# Designing a minibinder against a DUF4148 domain-containing protein

The target is the DUF4148 domain-containing protein from Paraburkholderia.

Target sequence: MQRQSIKTASLSFGVALVVATSAHAAPDYADLACQAEAHSAQAIARDRDAGVSKESELRKIMLESEQMPYETAMRARAELPAFVNGLYGKYANVPATDVYPKYLAYCRGQLAKGRGAQ

Starting binder, the first reference: MEEVISEMIEMLEEALERAESSGNEPVKEFLKEVLAALEEERDEEEEEDDDEEAEIALELTLADLRYAITIMIRFIIKDPKDKKAEEEEEE

Modelled complex:
């Protein structure tokens, strides 16, 4: 048990213990969610690289959300524009083939922070 | 929870058929991995409830997964209904 001897400075949550067990028996559903998000980010980047405008991609979000269940639609409208704006702005020079691994690493890093606060 | 898992399984089975015809191997393999994980969860769920924190974390994580998969399917996998709607102008 190496948890105690290490940085217990992870204060933002009492869930640090959960992280220690998550890689154990059950599928890592949070990691699978990261992978799904990374696939979505790459798909948006492929649209960008194929010449689809940012405005067209944002409009797609609104149209597709109308066909989703309410909770999913609300979350998509709240979260997906930031994805699109980032891929067309700050990350516009990251080719689509690199978007998947870069996003996945970022997402996994955030997941590790939430689990261990380390 | 059983309803969410079953709903996701159905959604994934449908998406796999579409991914198969699209030839997107990385997405197809990913969808198979998620489907297998959910089928295993469905077969073993409910027997272990020894920790309320773990139960809550699972529910929240599955909700995040459901969302992420729904979005991925909409953006990556060409909806056969787009083609069907194009053909269905007479229907």
């Amino acid at each position: 048990m190496q948890r105690q001897s290490i940085k217990t400075a992870s204060l933002s949550f009492g869930v640090a213990l959960v992280v220690a067990t998550s890689a154990h028996a059950a599928p890592d559903y949070a990691d699978l969610a990261c992978q799904a998000e990374a696939h979505s980010a790459q798909a948006i980047a492929r649209d960008r690289d194929a010449g689809v405008s940012k405005e067209s991609e944002l409009r797609k979000i609104m149209l597709e959300s109308e066909q989703m269940p309410y909770e999913t639609a609300m979350r998509a409208r709240a979260e997906l524009p930031a994805f699109v704006n980032g891929l067309y702005g700050k990350y516009a020079n990251v080719p689509a083939t690199d978007v998947y691994p870069k996003y996945l690493a970022y997402c996994r890093g955030q997941l590790a922070k939430g689990r261990g606060a380390q | 929870m059983e309803e969410v898992i079953s709903e996701m399984i159905e959604m994934l089975e449908e998406a796999l058929e579409r991914a198969e015809s699209s030839g997107n191997e990385p997405v197809k393999e990913f969808l198979k991995e998620v489907l297998a994980a959910l089928e295993e969860e469905r077969d073993e769920e409910e027997e272990e409830d020894d920790d309320e924190e773990a139960e809550i974390a699972l529910e929240l994580t599955l909700a995040d997964l459901r969302y992420a998969i729904t979005i991925m399917i909409r953006f990556i996998i060409k909806d056969p209904k787009d083609k069907k709607a194009e053909e269905e102008e007479e229907e």

Every structure and every effect described here is computed, read from a predicted model of the complex and its interface, and none has been measured.

## Helix 2 and the Arg74 side of helix 3

The first design carries the edits Pro26Gln and Arg74Lys. In the reference, Pro26 on binder helix 2 makes only marginal contact with target His39. Arg74 on helix 3 forms a salt bridge with target Glu64, its side chain hydrogen-bonds to the backbone of Gln67, and it lies against Met68. The calculation sees no real change in binding, so the reference stays. Gln26 is as marginal as Pro26. Lys74 keeps the salt bridge but gives up Gln67 and Met68, and binder Phe75 loses Leu80. Retaining the positive charge opposite Glu64 may be what matters most here.

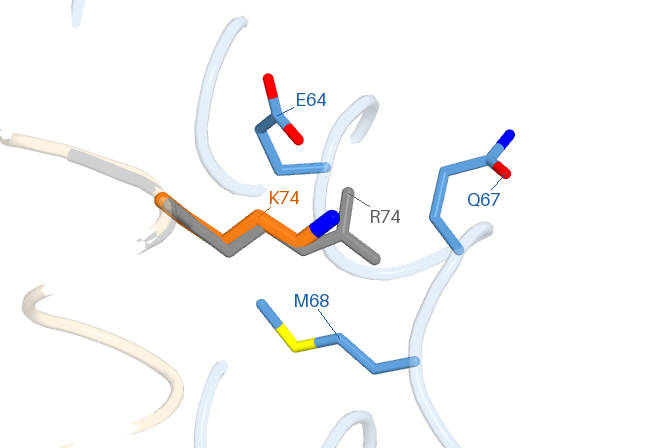
Arg74Lys near target Glu64, Gln67 and Met68, with the old side chain in gray, the new one in orange and the target's residues in blue. The close-ups each come from a single predicted structure, whose polar contacts are dashed; the text goes by what most predictions agree on, which may be fewer bonds.

The next design combines Phe30Pro and Ala37Phe, both on helix 2. Phe30 packs against target Leu32, Gln35, Ala36 and His39. Ala37 sits on Pro27, and its backbone hydrogen-bonds to Tyr29. Together the edits are predicted to impair binding severely, and the reference is kept. Pro30 retains only faint contact with Leu32 and Gln35, while Phe37 reaches His24, Ala26 and Pro27. The binder shifts, and Glu41 loses its hydrogen bond and packing with Tyr29. Proline generally suits the inside of a helix poorly, which may contribute, but the two edits are not separated.

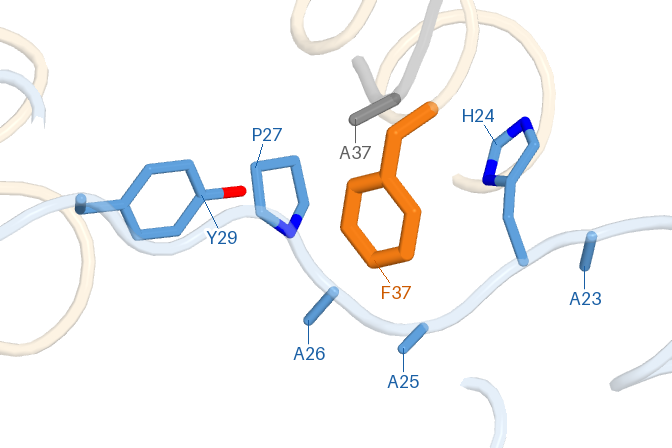
Ala37Phe near target Ala23, His24, Ala25, Ala26, Pro27 and Tyr29, with the old binder laid onto the new pose.

Phe30 is edited again, now as Phe30Val, alongside Leu62Met on helix 3. Leu62 packs against target Tyr29. This design comes out level with the reference, which remains in place. Val30 has only slight contact with Leu32, Gln35 and His39, as might be expected of a smaller side chain, while Met62 still covers Tyr29. Elsewhere, Arg74 gains packing on Gln67 and Ile69 loses Ala36. The contacts do not show why the thinner contact at position 30 carries no predicted penalty.

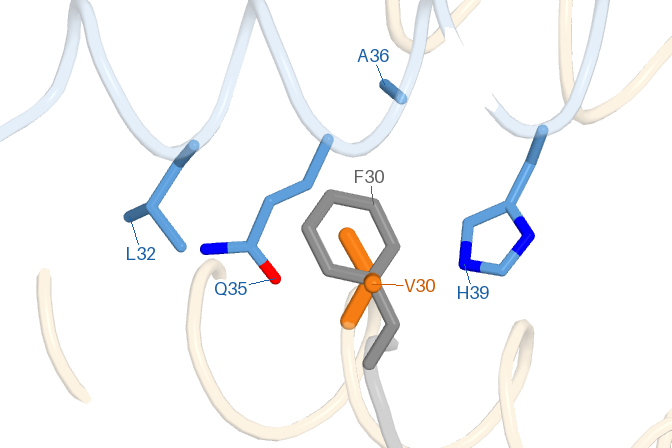
Phe30Val near target Leu32, Gln35, Ala36 and His39.

## Along helix 3 and across to target Tyr29

Tyr67Leu and Phe75Tyr come next, both on helix 3. Tyr67 lies against target Thr72, Arg75 and Ala76, and Phe75 against Ile44, Lys60 and Leu80. Predicted binding is essentially unchanged, and neither edit is carried forward. Leu67 touches Glu71, Thr72 and Arg75. Tyr75 keeps all of Phe75's contacts, adds Ile61 and Glu64, and hydrogen-bonds to Glu57, which its added hydroxyl probably makes possible. Ile71 also gains contacts, but Met72 loses its backbone hydrogen bond to Ser40. The longer contact list does not turn into a predicted gain.

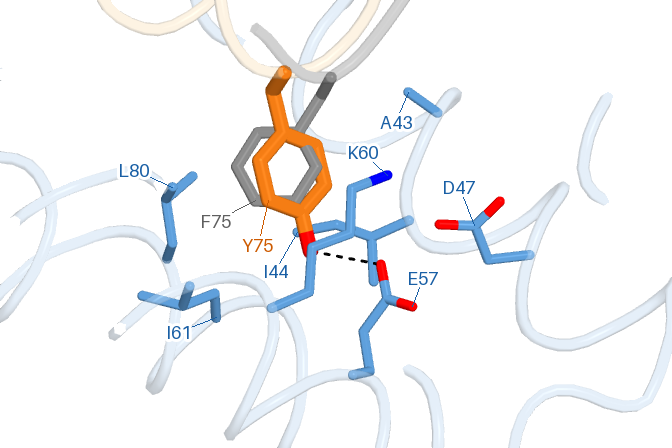
Phe75Tyr near target Ala43, Ile44, Asp47, Glu57, Lys60, Ile61 and Leu80.

The following design pairs Val34Met with Glu41Phe on helix 2. Val34 packs against target Leu32, and Glu41 both packs against and hydrogen-bonds to Tyr29. The calculation neither favors nor disfavors the pair, and the reference stands. Met34 has no lasting contact with the target, whereas Phe41 still packs on Tyr29. On helix 3, Arg74 loses its salt bridge with Glu64 and its bond to Gln67, though it still packs on Glu64. The aromatic surface of Phe41 may make up for the hydrogen bond lost at Tyr29.

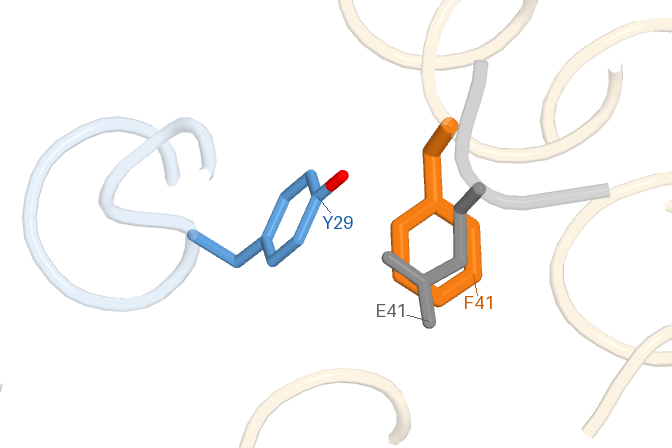
Glu41Phe near target Tyr29.

Leu65Met and Met72His move the edits to the middle of helix 3. Leu65 packs against target Tyr29, Leu32 and Ala33. Met72 packs against Ala36 and His39, and its backbone hydrogen-bonds to Ser40. A large predicted loss follows, and the reference is retained. The modelled binder adopts a different pose, in which Met65 meets Tyr29 and Ala30. His72 touches Ala36, Glu37, Ser40, Leu80 and Phe83, and hydrogen-bonds to Ser40. Histidine is more polar than methionine and may suit this partly greasy surface less well, but the design does not show which edit is responsible.

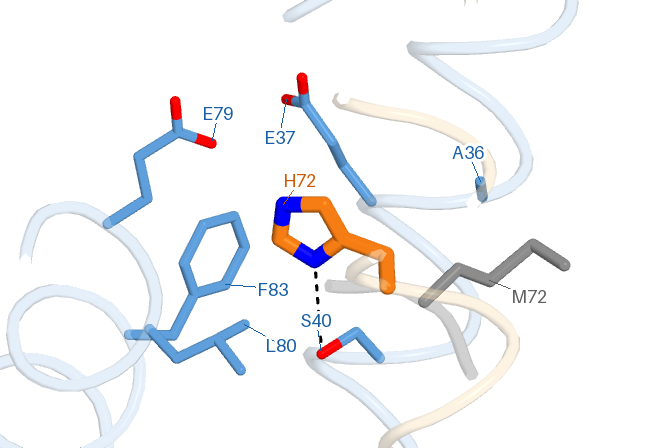
Met72His near target Ala36, Glu37, Ser40, Glu79, Leu80 and Phe83, with the old binder laid onto the new pose.

## Helix 2 beside target Pro27 and Tyr29

Here the edits are Leu38Ile and Glu41Pro. In the reference, both old residues pack on target Tyr29, and Glu41 also hydrogen-bonds to it. Predicted binding stays about where it was, so nothing is adopted. Ile38 has only a glancing contact with Tyr29, and Pro41 has no lasting contact at all. Glu40 picks up Pro27, while Val27 loses His39 and Ile69 loses Ala36. Helix 3 also covers Tyr29 in the reference, through residues such as Leu62 and Leu65, which may explain why weaker contact from helix 2 is tolerated.

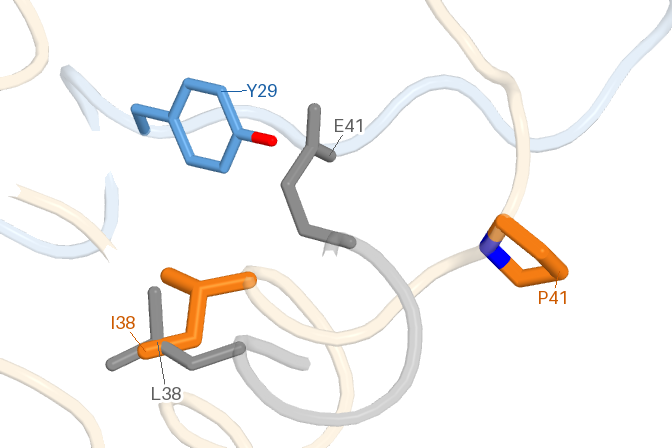
Leu38Ile and Glu41Pro near target Tyr29.

Ala37Val and Leu62Phe are introduced together. Ala37 packs on target Pro27 with its backbone bonded to Tyr29, and Leu62 packs on Tyr29 from helix 3. The design is predicted to bind about as well as the reference, which is unchanged. Val37 touches Pro27 and, probably because it is larger than alanine, Leu32 as well, but the backbone hydrogen bond is gone. Phe62 stays on Tyr29. Glu41 exchanges its contacts with Tyr29 for packing on Pro27, and Glu33 loses Leu32.

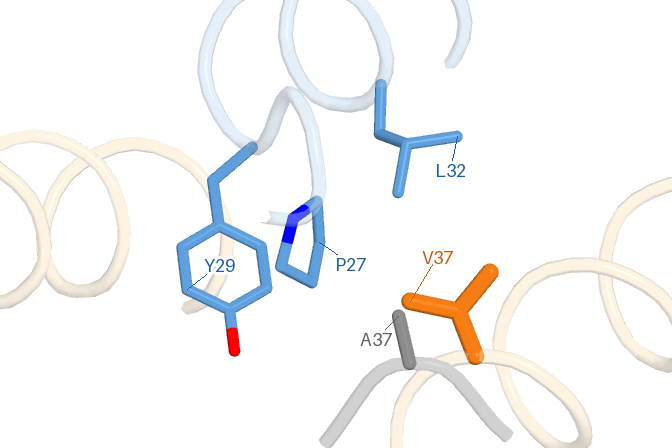
Ala37Val near target Pro27, Tyr29 and Leu32.

Another design places Ala37Ser beside Glu53Val. Glu53, on helix 3, has no lasting contact with the target, while Ala37 has the Pro27 and Tyr29 contacts already described. No meaningful predicted difference appears, and the reference continues. Ser37 keeps Pro27 but loses the backbone hydrogen bond to Tyr29, and Val53 is as free of the target as Glu53 was. Serine is close to alanine in size, which probably helps preserve the Pro27 contact.

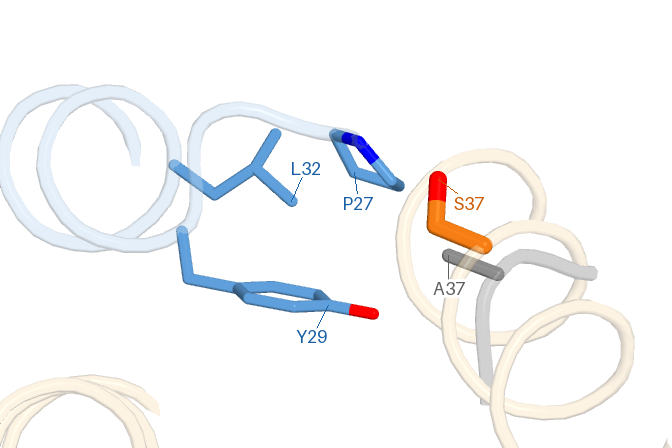
Ala37Ser near target Pro27, Tyr29 and Leu32.

## Positions 37, 75 and 65

Ala37Val returns, this time with Phe75Trp. The old Ala37 packs on target Pro27 and bonds through its backbone to Tyr29; Phe75 packs on Ile44, Lys60 and Leu80. This pair is predicted to boost binding clearly, and both edits enter the reference. Val37 rests on Pro27, and Trp75 on Lys60 and Ile61. Glu41 gains Pro27 but loses its hydrogen bond to Tyr29, and both Glu33 and Val34 lose packing on Leu32. Trp75's larger aromatic surface may help, since Ala37Val brought no gain alongside Leu62Phe. Still, Phe75Trp is not tested alone, and the shorter contact list does not explain the improvement.

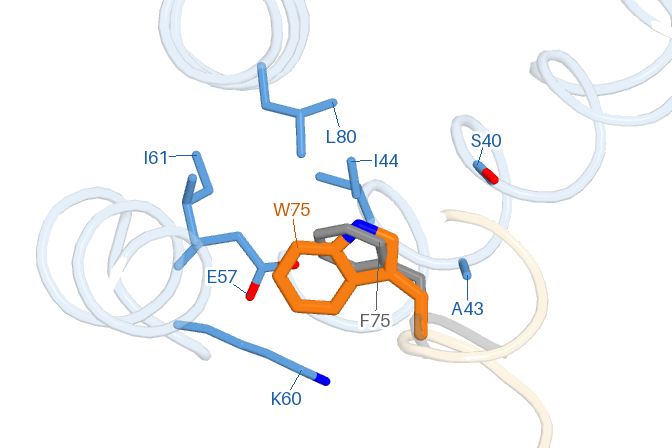
Phe75Trp near target Ser40, Ala43, Ile44, Glu57, Lys60, Ile61 and Leu80.

From this new reference, the edits are Val37Ile and Leu65Val. Val37 packs on target Pro27, and Leu65 on Tyr29, Leu32 and Ala33. The calculation disfavors the combination by a plain margin, and it is set aside. Ile37 adds Leu32 to its Pro27 contact, and Thr61 gains packing on Tyr29. Val65, however, no longer reaches Ala33. Valine's smaller side chain may fill this spot less well than leucine, though the loss belongs to the pair.

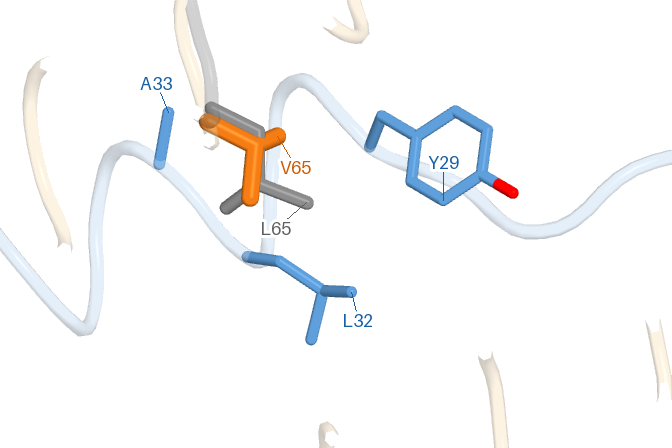
Leu65Val near target Tyr29, Leu32 and Ala33.

Asp64Glu on helix 3 is joined by Lys81Arg on helix 4. Asp64 forms a salt bridge with target Arg75, and Lys81 has no lasting contact. Predicted binding holds steady, without a reason to replace the reference. Glu64 preserves the salt bridge but brings its negative charge near target Glu37. Arg81 remains clear of the target, and Thr61 gains Tyr29. Keeping an acid opposite Arg75 probably accounts for the tolerance at position 64.

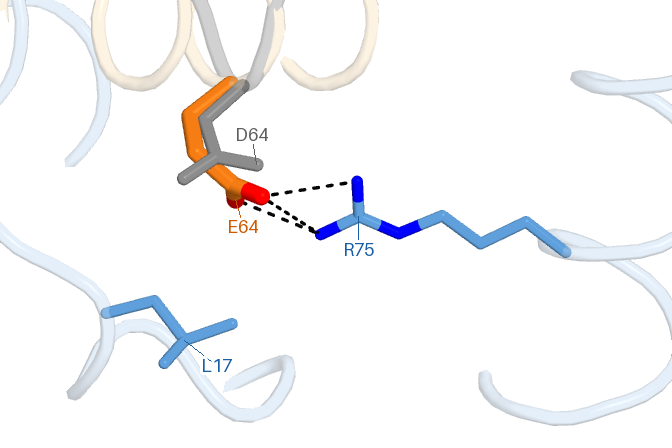
Asp64Glu near target Leu17 and Arg75.

The next edits are Val34Met and Leu65Phe. In the current reference, Val34 only grazes target Leu32, while Leu65 packs on Tyr29, Leu32 and Ala33. The outcome is a predicted tie, and the reference is left alone. Met34 is as marginal as Val34, and Phe65 holds all three of Leu65's contacts. Thr61 gains Tyr29, but Ile69 loses Ala36 and Ile76 loses Ala43. Phenylalanine is large and nonpolar, so it can plausibly stand in for leucine on this surface.

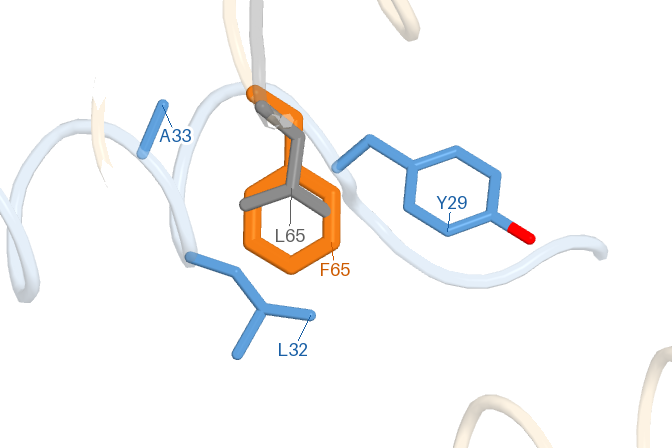
Leu65Phe near target Tyr29, Leu32 and Ala33.

## Helix 3 facing target Met68, Thr72 and His39

Phe30Tyr on helix 2 is combined with Ile71Lys on helix 3. Phe30 packs on target Leu32, Gln35, Ala36 and His39, and Ile71 on Met68 and Leu80. Binding is predicted to diminish sharply, and both edits are dropped. Tyr30 keeps every contact of Phe30, and its side chain adds a hydrogen bond to the backbone of Leu32. Lys71 keeps Leu80 but loses Met68. A charged lysine in place of a greasy isoleucine is the likelier source of the loss, though neither edit is tested alone.

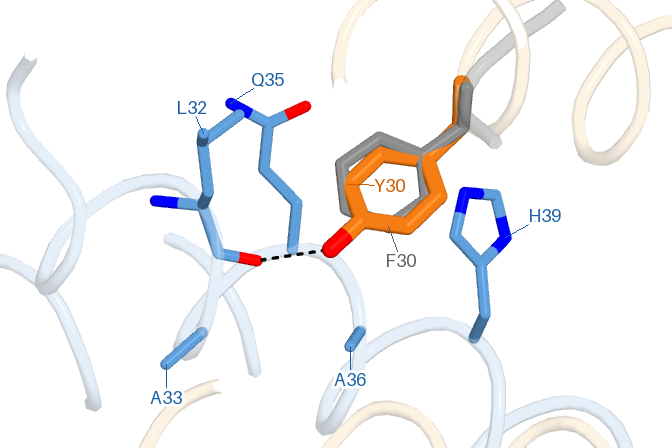
Phe30Tyr near target Leu32, Ala33, Gln35, Ala36 and His39.

Two helix 3 edits follow, Leu65Tyr and Thr70Ile. Leu65 covers target Tyr29, Leu32 and Ala33, while Thr70 only brushes Thr72. The calculation strongly disfavors this design, and the reference holds. Tyr65 keeps Tyr29 and Leu32 but not Ala33, and Ile70 packs more firmly on Thr72. Glu41 regains a hydrogen bond to Tyr29 but loses Pro27, Leu38 loses Tyr29, and Ile69 loses Ala36. Tyrosine's polar hydroxyl may be unwelcome where phenylalanine is tolerated, but a contribution from Ile70 cannot be excluded.

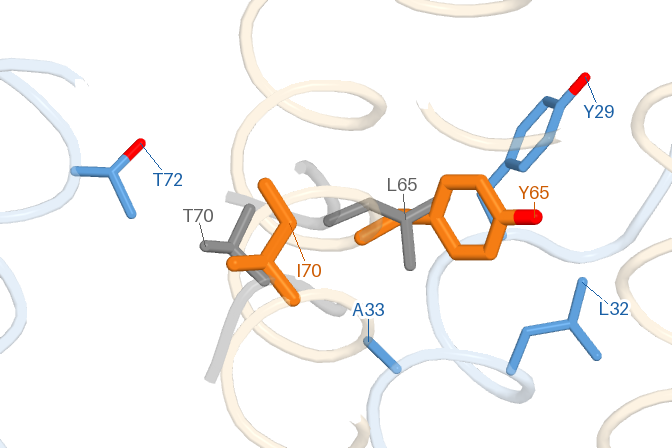
Leu65Tyr and Thr70Ile near target Tyr29, Leu32, Ala33 and Thr72.

Thr61Ala and Ile76Asn are also on helix 3. Thr61 has marginal contact with target Tyr29 and Ala30, and Ile76 packs on His39 and Ala43. Together they bring a clear predicted gain, and both join the reference. Ala61 is as marginal as Thr61. Asn76 replaces the old packing with a side-chain hydrogen bond to the backbone of His39, a polar match that may favor the design. Glu41 gains a hydrogen bond to His24, while Leu38 loses Tyr29 and Arg74 loses a hydrogen bond to Gln67. The pair shares the credit.

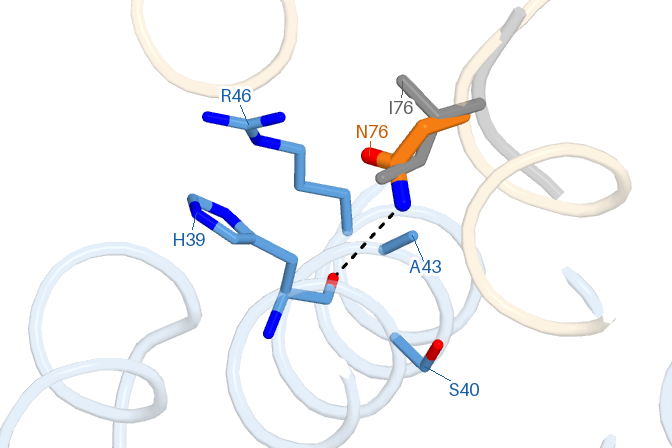
Ile76Asn near target His39, Ser40, Ala43 and Arg46.

Leu60Ala is tried with a second instance of Asp64Glu. Leu60 has no lasting contact with the target, and Asp64 holds its salt bridge with target Arg75. Predicted binding does not move appreciably, and the reference is kept. Ala60 also stays clear of the target. Glu64 again keeps Arg75 while sitting near the like charge of Glu37, so the retained salt bridge remains a reasonable explanation.

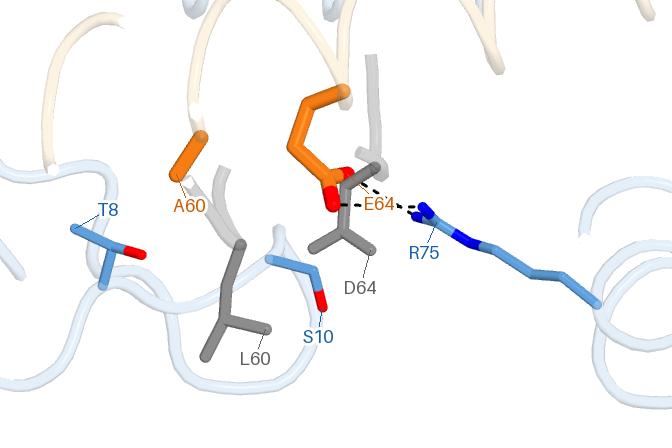
Asp64Glu and Leu60Ala near target Thr8, Ser10 and Arg75.

## The assembled interface

The overall best is the current reference, which carries Ala37Val, Thr61Ala, Phe75Trp and Ile76Asn. It is predicted to bind far better than the starting binder, and its modelled interface is confident.

Best binder sequence: MEEVISEMIEMLEEALERAESSGNEPVKEFLKEVLAVLEEERDEEEEEDDDEEAEIALELALADLRYAITIMIRWNIKDPKDKKAEEEEEE

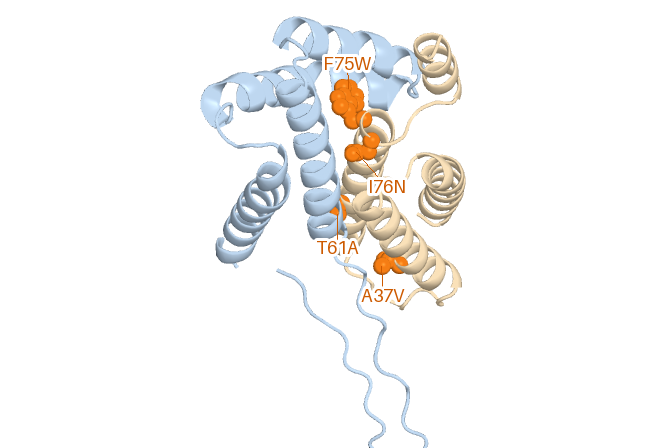
The whole final complex, with the target in pale blue, the binder in pale orange and the side chains that differ from the start shown as orange spheres.

## What this target wants from a binder

The predictions favor a mostly nonpolar helix 3 surface with polar contacts at selected places. At position 65, leucine or phenylalanine is favored over target Tyr29, Leu32 and Ala33. Methionine, valine and tyrosine there all occur in losing pairs, and all lose Ala33. Keeping Ile71 and Met72 nonpolar also looks prudent, although lysine and histidine were tested only alongside other edits.

Position 75 suits a large aromatic residue: tryptophan is part of a predicted gain, and tyrosine is tolerated. Asparagine at 76 offers a polar partner to the backbone of His39, but shares its gain with Thr61Ala. An acid at 64 facing Arg75 and a positive charge at 74 facing Glu64 are sensible choices.

Helix 2 is more forgiving. Position 30 accepts valine in one pairing, but proline is best avoided. Position 37 tolerates serine or valine beside Pro27, while phenylalanine and isoleucine appear only in losing pairs. Positions 34 and 41 tolerate the changes tried. Because every design changes two residues, these remain leads to test one at a time.